The target is a PRC-barrel domain-containing protein from Sphingomonadales.

Target sequence: MKTIIIALTALGLAAPAFAQAPAVDRNEAIYSADGTKIGKVDRVLTAGDGAVSAVRVIYRGKFITIPATTLSAGEKGVTTSLSNAELKKL

Starting minibinder, 69 residues: GFSNYYVEIRREGDEYVVIIYAPGKPPLRYRSKSENSRVRAVQLSERRFRIYIIDDDGDVQYLDIEVPQ

The two are predicted to dock like this:
Amino acid sequence: MKTIIIALTALGLAAPAFAQAPAVDRNEAIYSADGTKIGKVDRVLTAGDGAVSAVRVIYRGKFITIPATTLSAGEKGVTTSLSNAELKKL
Amino acid sequence: GFSNYYVEIRREGDEYVVIIYAPGKPPLRYRSKSENSRVRAVQLSERRFRIYIIDDDGDVQYLDIEVPQ
């Protein structure tokens, strides 16, 4: 066992906690289903078990909260299944 | 009256905190991580402010804030 190698592996321990949900980080762009960029993640919201439950995004001058259940990986990046009409209601 | 609003922008760690002071009211606070961003506040009207977040890649976002009466 090499101490240097294990120290680097220990720094990587945070990765297993993130493997359970789509990778969504602060400042990441979120797209609508039609490929339009709606905004960037201002804050990642987590449930009590640490899973991502929602993201807060600045959209049209306001904070909106997009449920994680609507998010998936798309061609341009993280994409919500919500339409612009649905997003405006948030 | 209540026209003497002012805005303070502080850096707290890796975040900017925009603080809007209104006479007789608690300060309104907005926090944004702006490690590679500039933050500028503009007063649009007596109680309305626009906060621009300008990323170093040229991307610009804005947040409109209204101070309650």
């Amino acid at each position: 066992m090499k101490t240097i190698i294990i120290a680097l592996t220990a720094l990587g321990l945070a990765a297993p906690a993130f493997a359970q949900a789509p990778a969504v980080d602060r400042n990441e762009a979120i797209y609508s289903a039609d490929g339009t960029k709606i905004g960037k993640v201002d804050r990642v919201l987590t449930a009590g078990d640490g899973a991502v439950s929602a993201v807060r995004v600045i959209y049209r001058g306001k904070f909106i909260t997009i449920p994680a259940t609507t998010l998936s990986a798309g061609e341009k990046g993280v994409t919500t299944s919500l339409s612009n009409a649905e997003l405006k209601k948030l | 009256g209540f026209s003497n609003y002012y805005v303070e922008i502080r850096r707290e760690g890796d975040e900017y905190v925009v603080i809007i002071y209104a006479p007789g009211k608690p300060p309104l606070r907005y926090r944004s991580k702006s490690e590679n961003s500039r933050v500028r506040a503009v007063q649009l009207s007596e109680r309305r402010f626009r906060i621009y977040i300008i990323d170093d890649d040229g991307d610009v976002q804005y947040l409109d804030i209204e101070v309650p009466q």

Every structure and binding outcome described here comes from computation, and none has been measured in an experiment.

When introduced into the starting binder, S32Q/D64H is predicted to impair binding severely. In the parent, binder S32 on strand 3 hydrogen-bonds to target R26, and binder D64 on strand 6 pairs its backbone with that of target G61. The variant cannot be placed on the target with confidence, so its contacts are unknown. Glutamine may fit poorly where serine sits, or histidine may disturb the backbone pairing, but neither substitution can be singled out. The starting design remains the parent.

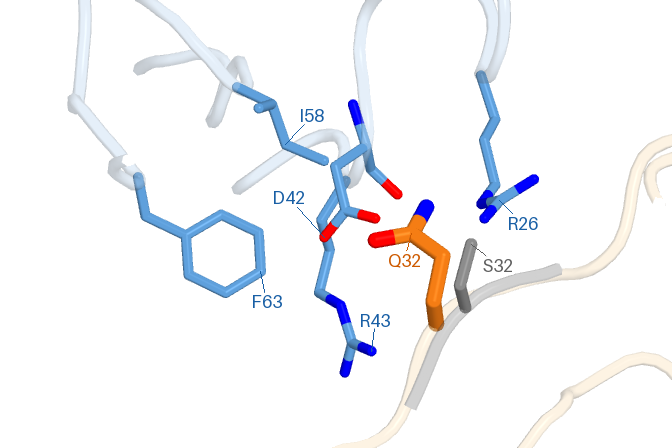
S32Q, with the variant laid onto the parent's pose, showing the old side chain in gray, the new one in orange and target R26, D42, R43, I58 and F63 in blue. Each close-up shows one of several predicted models, with close polar atoms joined by dashes; the discussion ignores those that don't recur across predictions.

Binding-wise, the Q61E variant is predicted to be greatly impaired. Binder Q61, on strand 6, hydrogen-bonds to the backbone of target K40, and with glutamate there no reliable complex emerges. Glutamate has nearly the shape of glutamine, which suggests that the added charge or the loss of the amide's hydrogen-bond donor is responsible. The substitution is dropped.

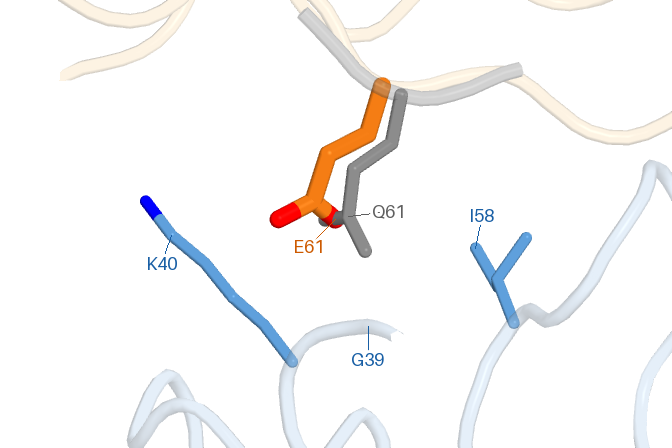
Q61E, with the variant laid onto the parent's pose, beside target G39, K40 and I58.

The computed effect of R47N on binding is about neutral. Binder position 47 lies in a loop, where neither arginine nor asparagine makes lasting contact with the target. That probably explains why removing a positive charge matters so little, and the parent keeps R47.

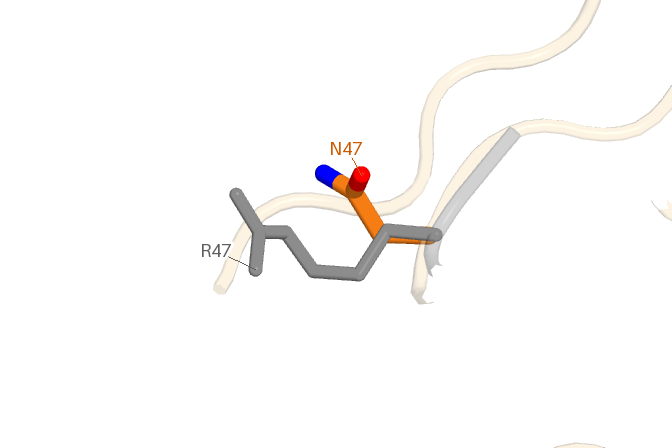
R47N, with no target residue near enough to be drawn.

Introducing K33L/E35A improves predicted binding. Binder K33, on strand 3, lies against target R26 and forms a backbone hydrogen bond with it, whereas L33 only grazes target R26, D42 and I58. Binder loop position 35 has no stable contact before or after. Elsewhere, binder E15 gains a salt bridge to target R26, and binder D55 bridges to target K37 and rests against K40, while binder D59 and Q61 lose their hold on that same K40. Removing a lysine from beside an arginine may relieve repulsion, although the gain cannot be assigned to either substitution alone. This variant becomes the parent.

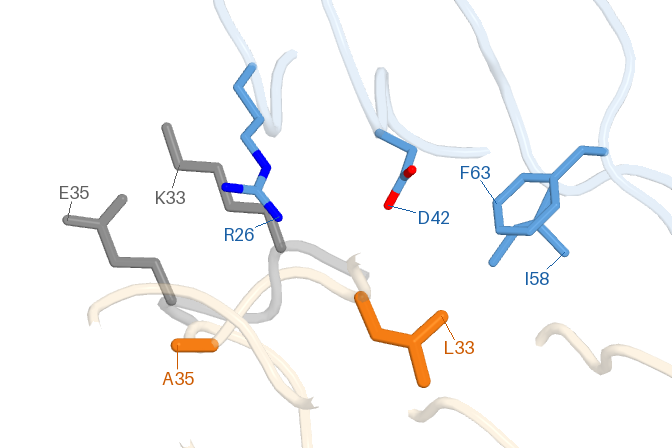
K33L/E35A, with the old binder laid onto the new pose, and target R26, D42, I58 and F63.

In terms of modelled binding, the L28E variant is improved. Binder position 28, on strand 3, has no persistent target contact as either leucine or glutamate, so the contacts do not explain the gain. Extra negative charge may suit a site rich in lysine and arginine from a distance. L28E is carried forward with K33L/E35A.

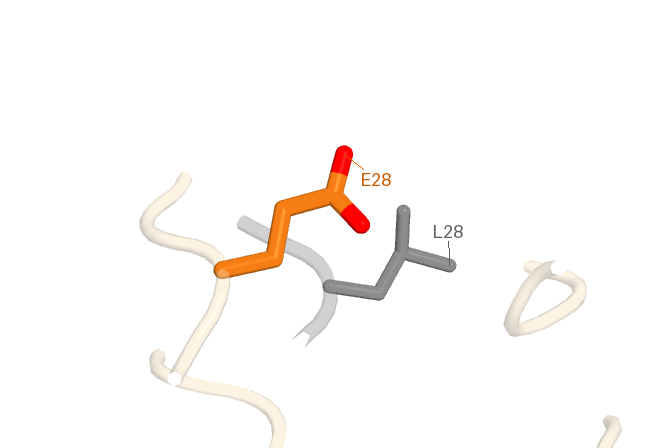
L28E, with no target residue within drawing range.

The effect of D57W/L63F on predicted binding is strongly detrimental. In the parent, binder loop residue D57 forms salt bridges with target K37 and K40, and binder L63 on strand 6 sits against target K62 and F63. The variant has no dependable binding pose. Tryptophan cannot replace the charge pairing, and phenylalanine may be too bulky for the leucine's place, so either could be the cause. Neither is kept.

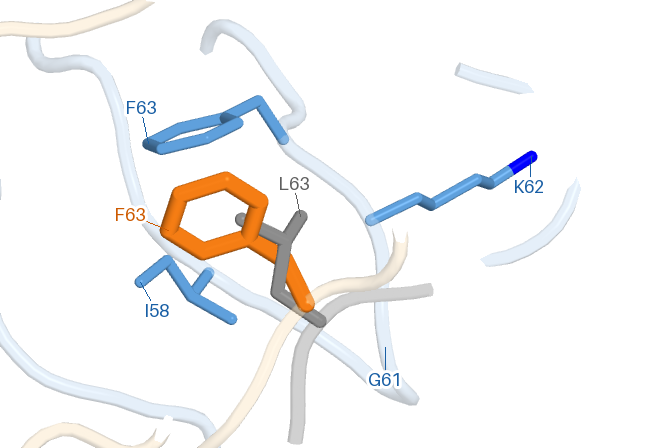
Binder substitution L63F beside target I58, G61, K62 and F63.

When introduced into the parent, L33A/Q61E is expected to weaken binding sharply. Binder L33 only brushes target R26 and D42, while A33 makes backbone hydrogen bonds to both and lies against D42. Binder Q61 rests on target G39 in this parent, and E61 instead hydrogen-bonds to the backbone of target K40 and touches I58. The salt bridges also rearrange: binder D55 moves from target K37 to K40, and binder D59 replaces D56 at that lysine. New hydrogen bonds evidently do not guarantee a better design. The earlier Q61E result makes glutamate a suspect, but the share of L33A is unresolved, and the parent stands.

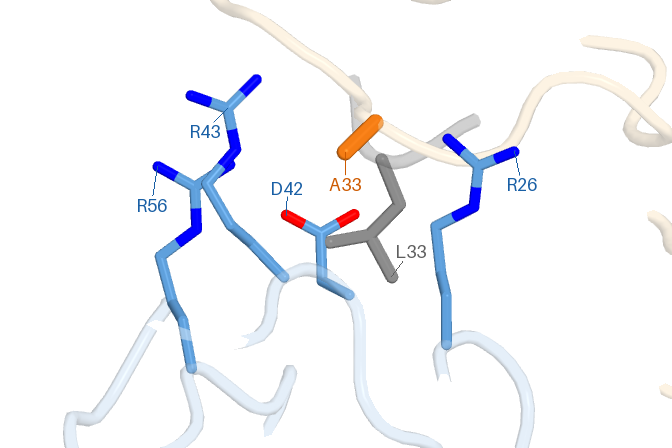
L33A, with the old binder laid onto the new pose, near target R26, D42, R43 and R56.

Binding-wise, the D57Y/D64S variant is modelled as heavily impaired. Tyrosine removes the carboxylate with which binder D57 engages target K37 and K40, and serine replaces the binder residue D64, whose backbone pairs with target G61. No trustworthy pose is obtained. Serine could in principle keep a backbone bond, which points toward the lost charge at position 57, but neither position has been changed alone. Both aspartates stay.

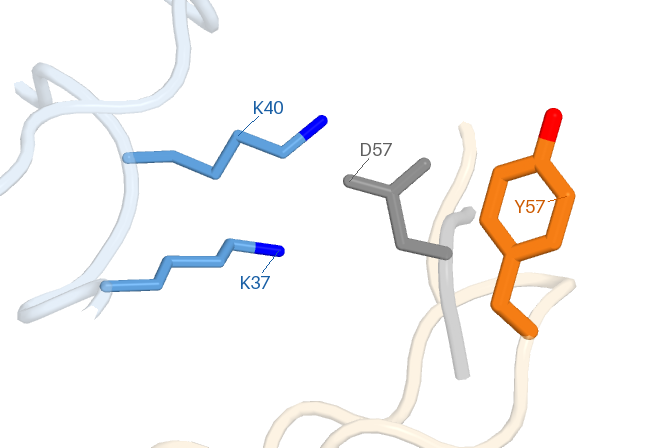
D57Y, with the variant laid onto the parent's pose, near target K37 and K40.

The predicted effect of D56I on binding is detrimental. Binder D56, in the acidic loop between strands 5 and 6, forms a salt bridge with target K40, and isoleucine finds no lasting partner. Its binder neighbors D55, D57 and D59 also give up contacts with target K37, with D55 bridging to target K40 instead. The loop appears to work as a unit, so that removing one charge disturbs how the others meet the lysines. D56 is retained.

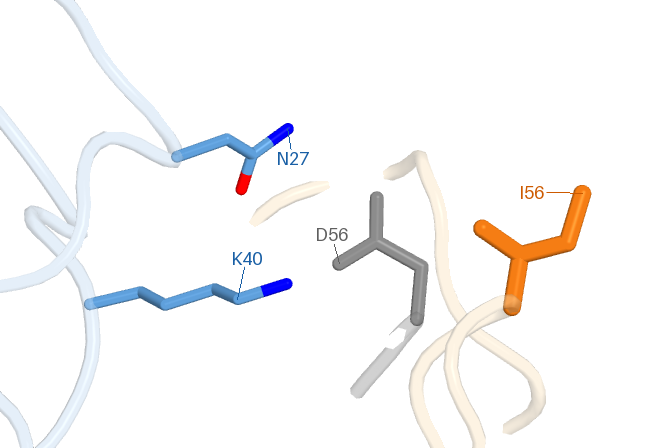
D56I near target N27 and K40.

Introduced alone into the current parent, Q61E is predicted to impair binding greatly. Binder position 61 exchanges its packing against target G39 for a hydrogen bond to the backbone of target K40. Binder L33 gains a backbone hydrogen bond to target R26 and binder D55 a salt bridge to target K40, but the bridges from binder D56 to target K40 and from binder D57 to target K37 disappear. Q61E is therefore enough to cause a large loss without L33A, and it is not adopted.

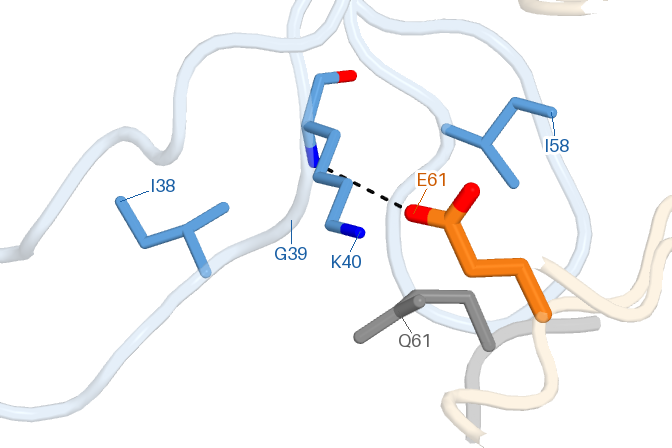
Q61E beside target I38, G39, K40 and I58.

For computed binding, the S34K variant is impaired. Binder S34, in the loop after strand 3, makes only glancing contact with target N27, and lysine reaches it with a hydrogen bond. Meanwhile binder D55 shifts its salt bridge from target K37 to K40, and binder D59 engages that lysine as binder D56 releases it. A positive charge near target R26 and K40 may cost more than the hydrogen bond returns. The parent keeps its serine.

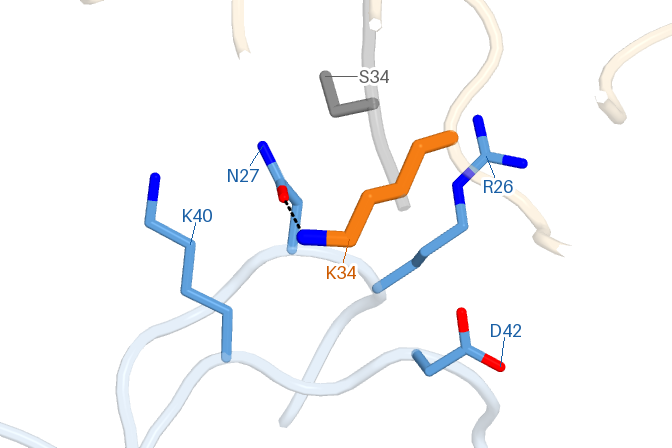
S34K among target R26, N27, K40 and D42.

The effect of S32I on predicted binding is strongly favorable. In this parent, binder S32 on strand 3 scarcely reaches target D42, whereas isoleucine packs against target I58 and F63. Next to it, binder L33 settles onto target R26 and N27 and gains a backbone hydrogen bond to target D42. The likely explanation is that a branched, nonpolar side chain, well suited to a strand, covers a hydrophobic patch that serine leaves open. The polar glutamine in S32Q/D64H would suit that patch less well, though that variant had another substitution and a different parent. S32I joins the parent.

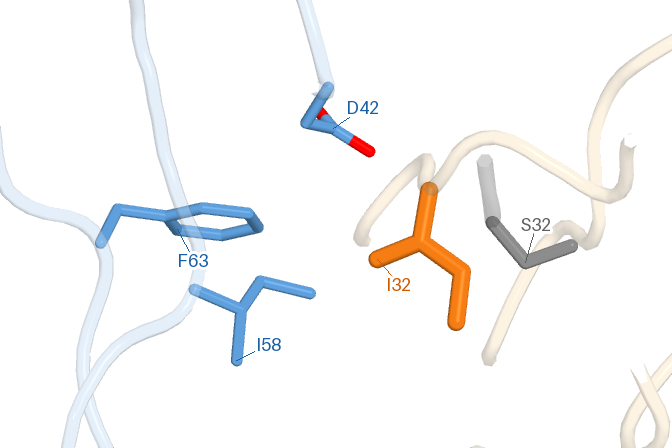
S32I beside target D42, I58 and F63.

When introduced into this new parent, Q61E again causes a large drop in predicted binding. Glutamate leaves target G39 for the backbone of target K40, and binder D55 gains a salt bridge to that lysine. Binder I32 and I53 both lose contact with target I58, and binder A35 comes away from target N27. The change at position 61 thus seems to spread into the hydrophobic packing. Q61 stays.

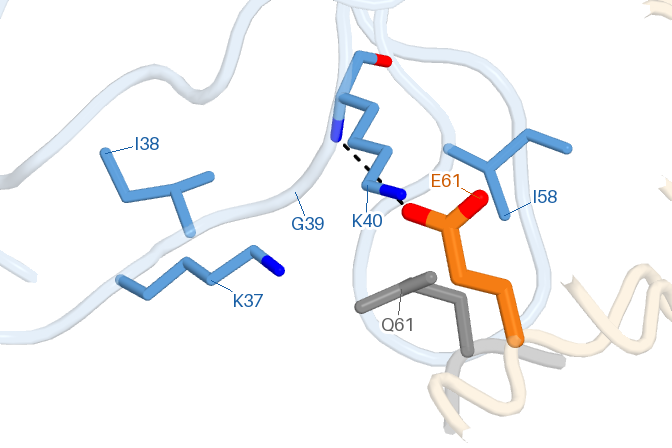
Q61E with target K37, I38, G39, K40 and I58.

Binding-wise, the F2Y/Q61E variant is predicted to be much weaker. Binder position 2 is in a loop and makes no sustained target contact with either ring. The contact changes match those of Q61E alone, including the loss of binder I32 and I53 from target I58. Glutamate probably accounts for the result, with no sign of rescue by tyrosine, and the parent is unchanged.

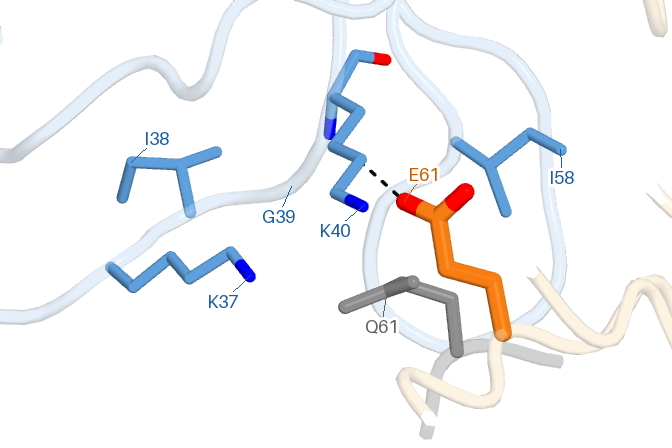
Q61E in the F2Y/Q61E variant, with target K37, I38, G39, K40 and I58.

The modelled effect of S45G/Q61E on binding is severely detrimental. Binder position 45, on strand 4, has no stable target contact as serine or glycine. Binder E61 again trades target G39 for the K40 backbone and here also touches target I58. Binder D55 and D59 gain salt bridges to target K40, but binder E15, I32 and A35 lose target R26, I58 and N27, respectively. Across the Q61E variants, the surrounding contacts differ while the penalty persists. One plausible common cause is the cost of partly burying a carboxylate near the target's backbone and I58. Both substitutions are discarded.

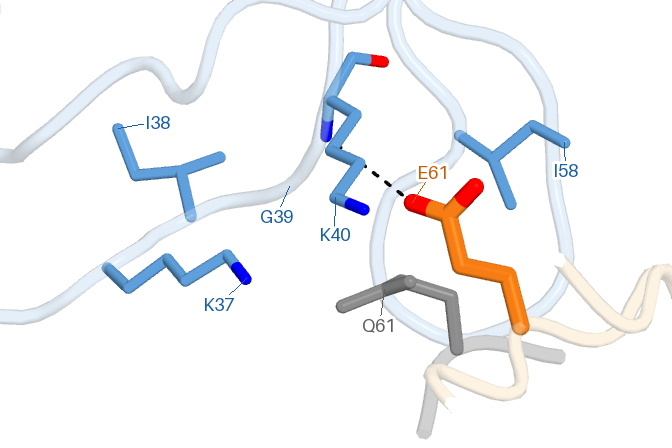
Q61E in the S45G/Q61E variant, with target K37, I38, G39, K40 and I58.

Placed in the parent, Y62N is predicted to impair binding greatly. Binder Y62, on strand 6, lies against target R60 and G61 and shares a backbone hydrogen bond with G61. Asparagine preserves that bond but loses the packing, and binder D59 and Q61 no longer rest against target K37 and G39, respectively. Backbone pairing alone appears insufficient here, and the broad aromatic ring probably helps to seat the whole strand. Y62 is kept.

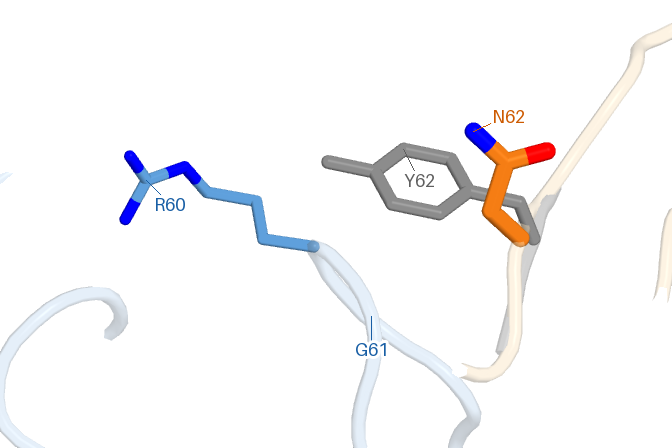
Y62N beside target R60 and G61.

The best design overall carries L28E/S32I/K33L/E35A. It is predicted to bind far better than the starting design, and its interface is modelled with confidence.

Final sequence: GFSNYYVEIRREGDEYVVIIYAPGKPPERYRILSANSRVRAVQLSERRFRIYIIDDDGDVQYLDIEVPQ

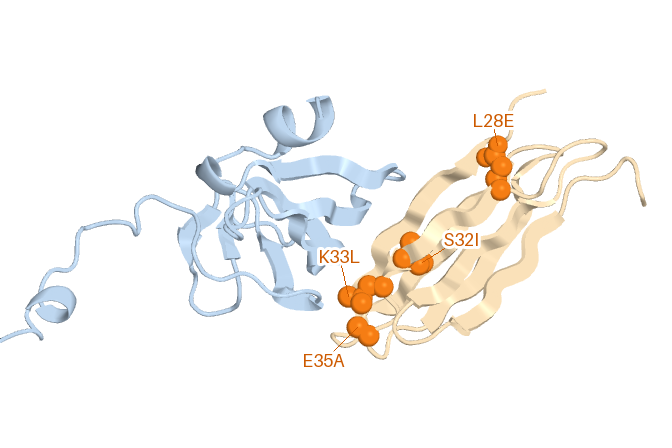
The whole final complex, with the target in pale blue, the binder in pale orange and the side chains of L28E/S32I/K33L/E35A as orange spheres.

The predictions favor a binder that covers this target's hydrophobic patch and meets the surrounding basic residues with acidic ones. The clearest gain comes from a branched nonpolar side chain at binder position 32, against target I58 and F63, with binder I53 and L63 contributing to the same patch. Binder L33 and A35 fit beside target N27, with L33 also reaching target R26 and D42, although their benefit is established only as a pair. Aspartates at binder positions 55, 56, 57 and 59 engage target K37 and K40, while binder D14 and E15 pair with target R26. Glutamate at binder position 28 is also favored, without any steady contact.

On binder strand 6, the predictions favor neutral glutamine at 61 against target G39, tyrosine at 62 against target R60 and G61, and backbone pairing from binder positions 62 and 64 to target G61. They disfavor glutamate at binder position 61 in every background tried, despite the nearby target lysines. They also argue against a small polar residue at 62, lysine at 34, and hydrophobic or aromatic replacements in the acidic loop, where the evidence is direct for position 56 and comes only from paired substitutions for 57.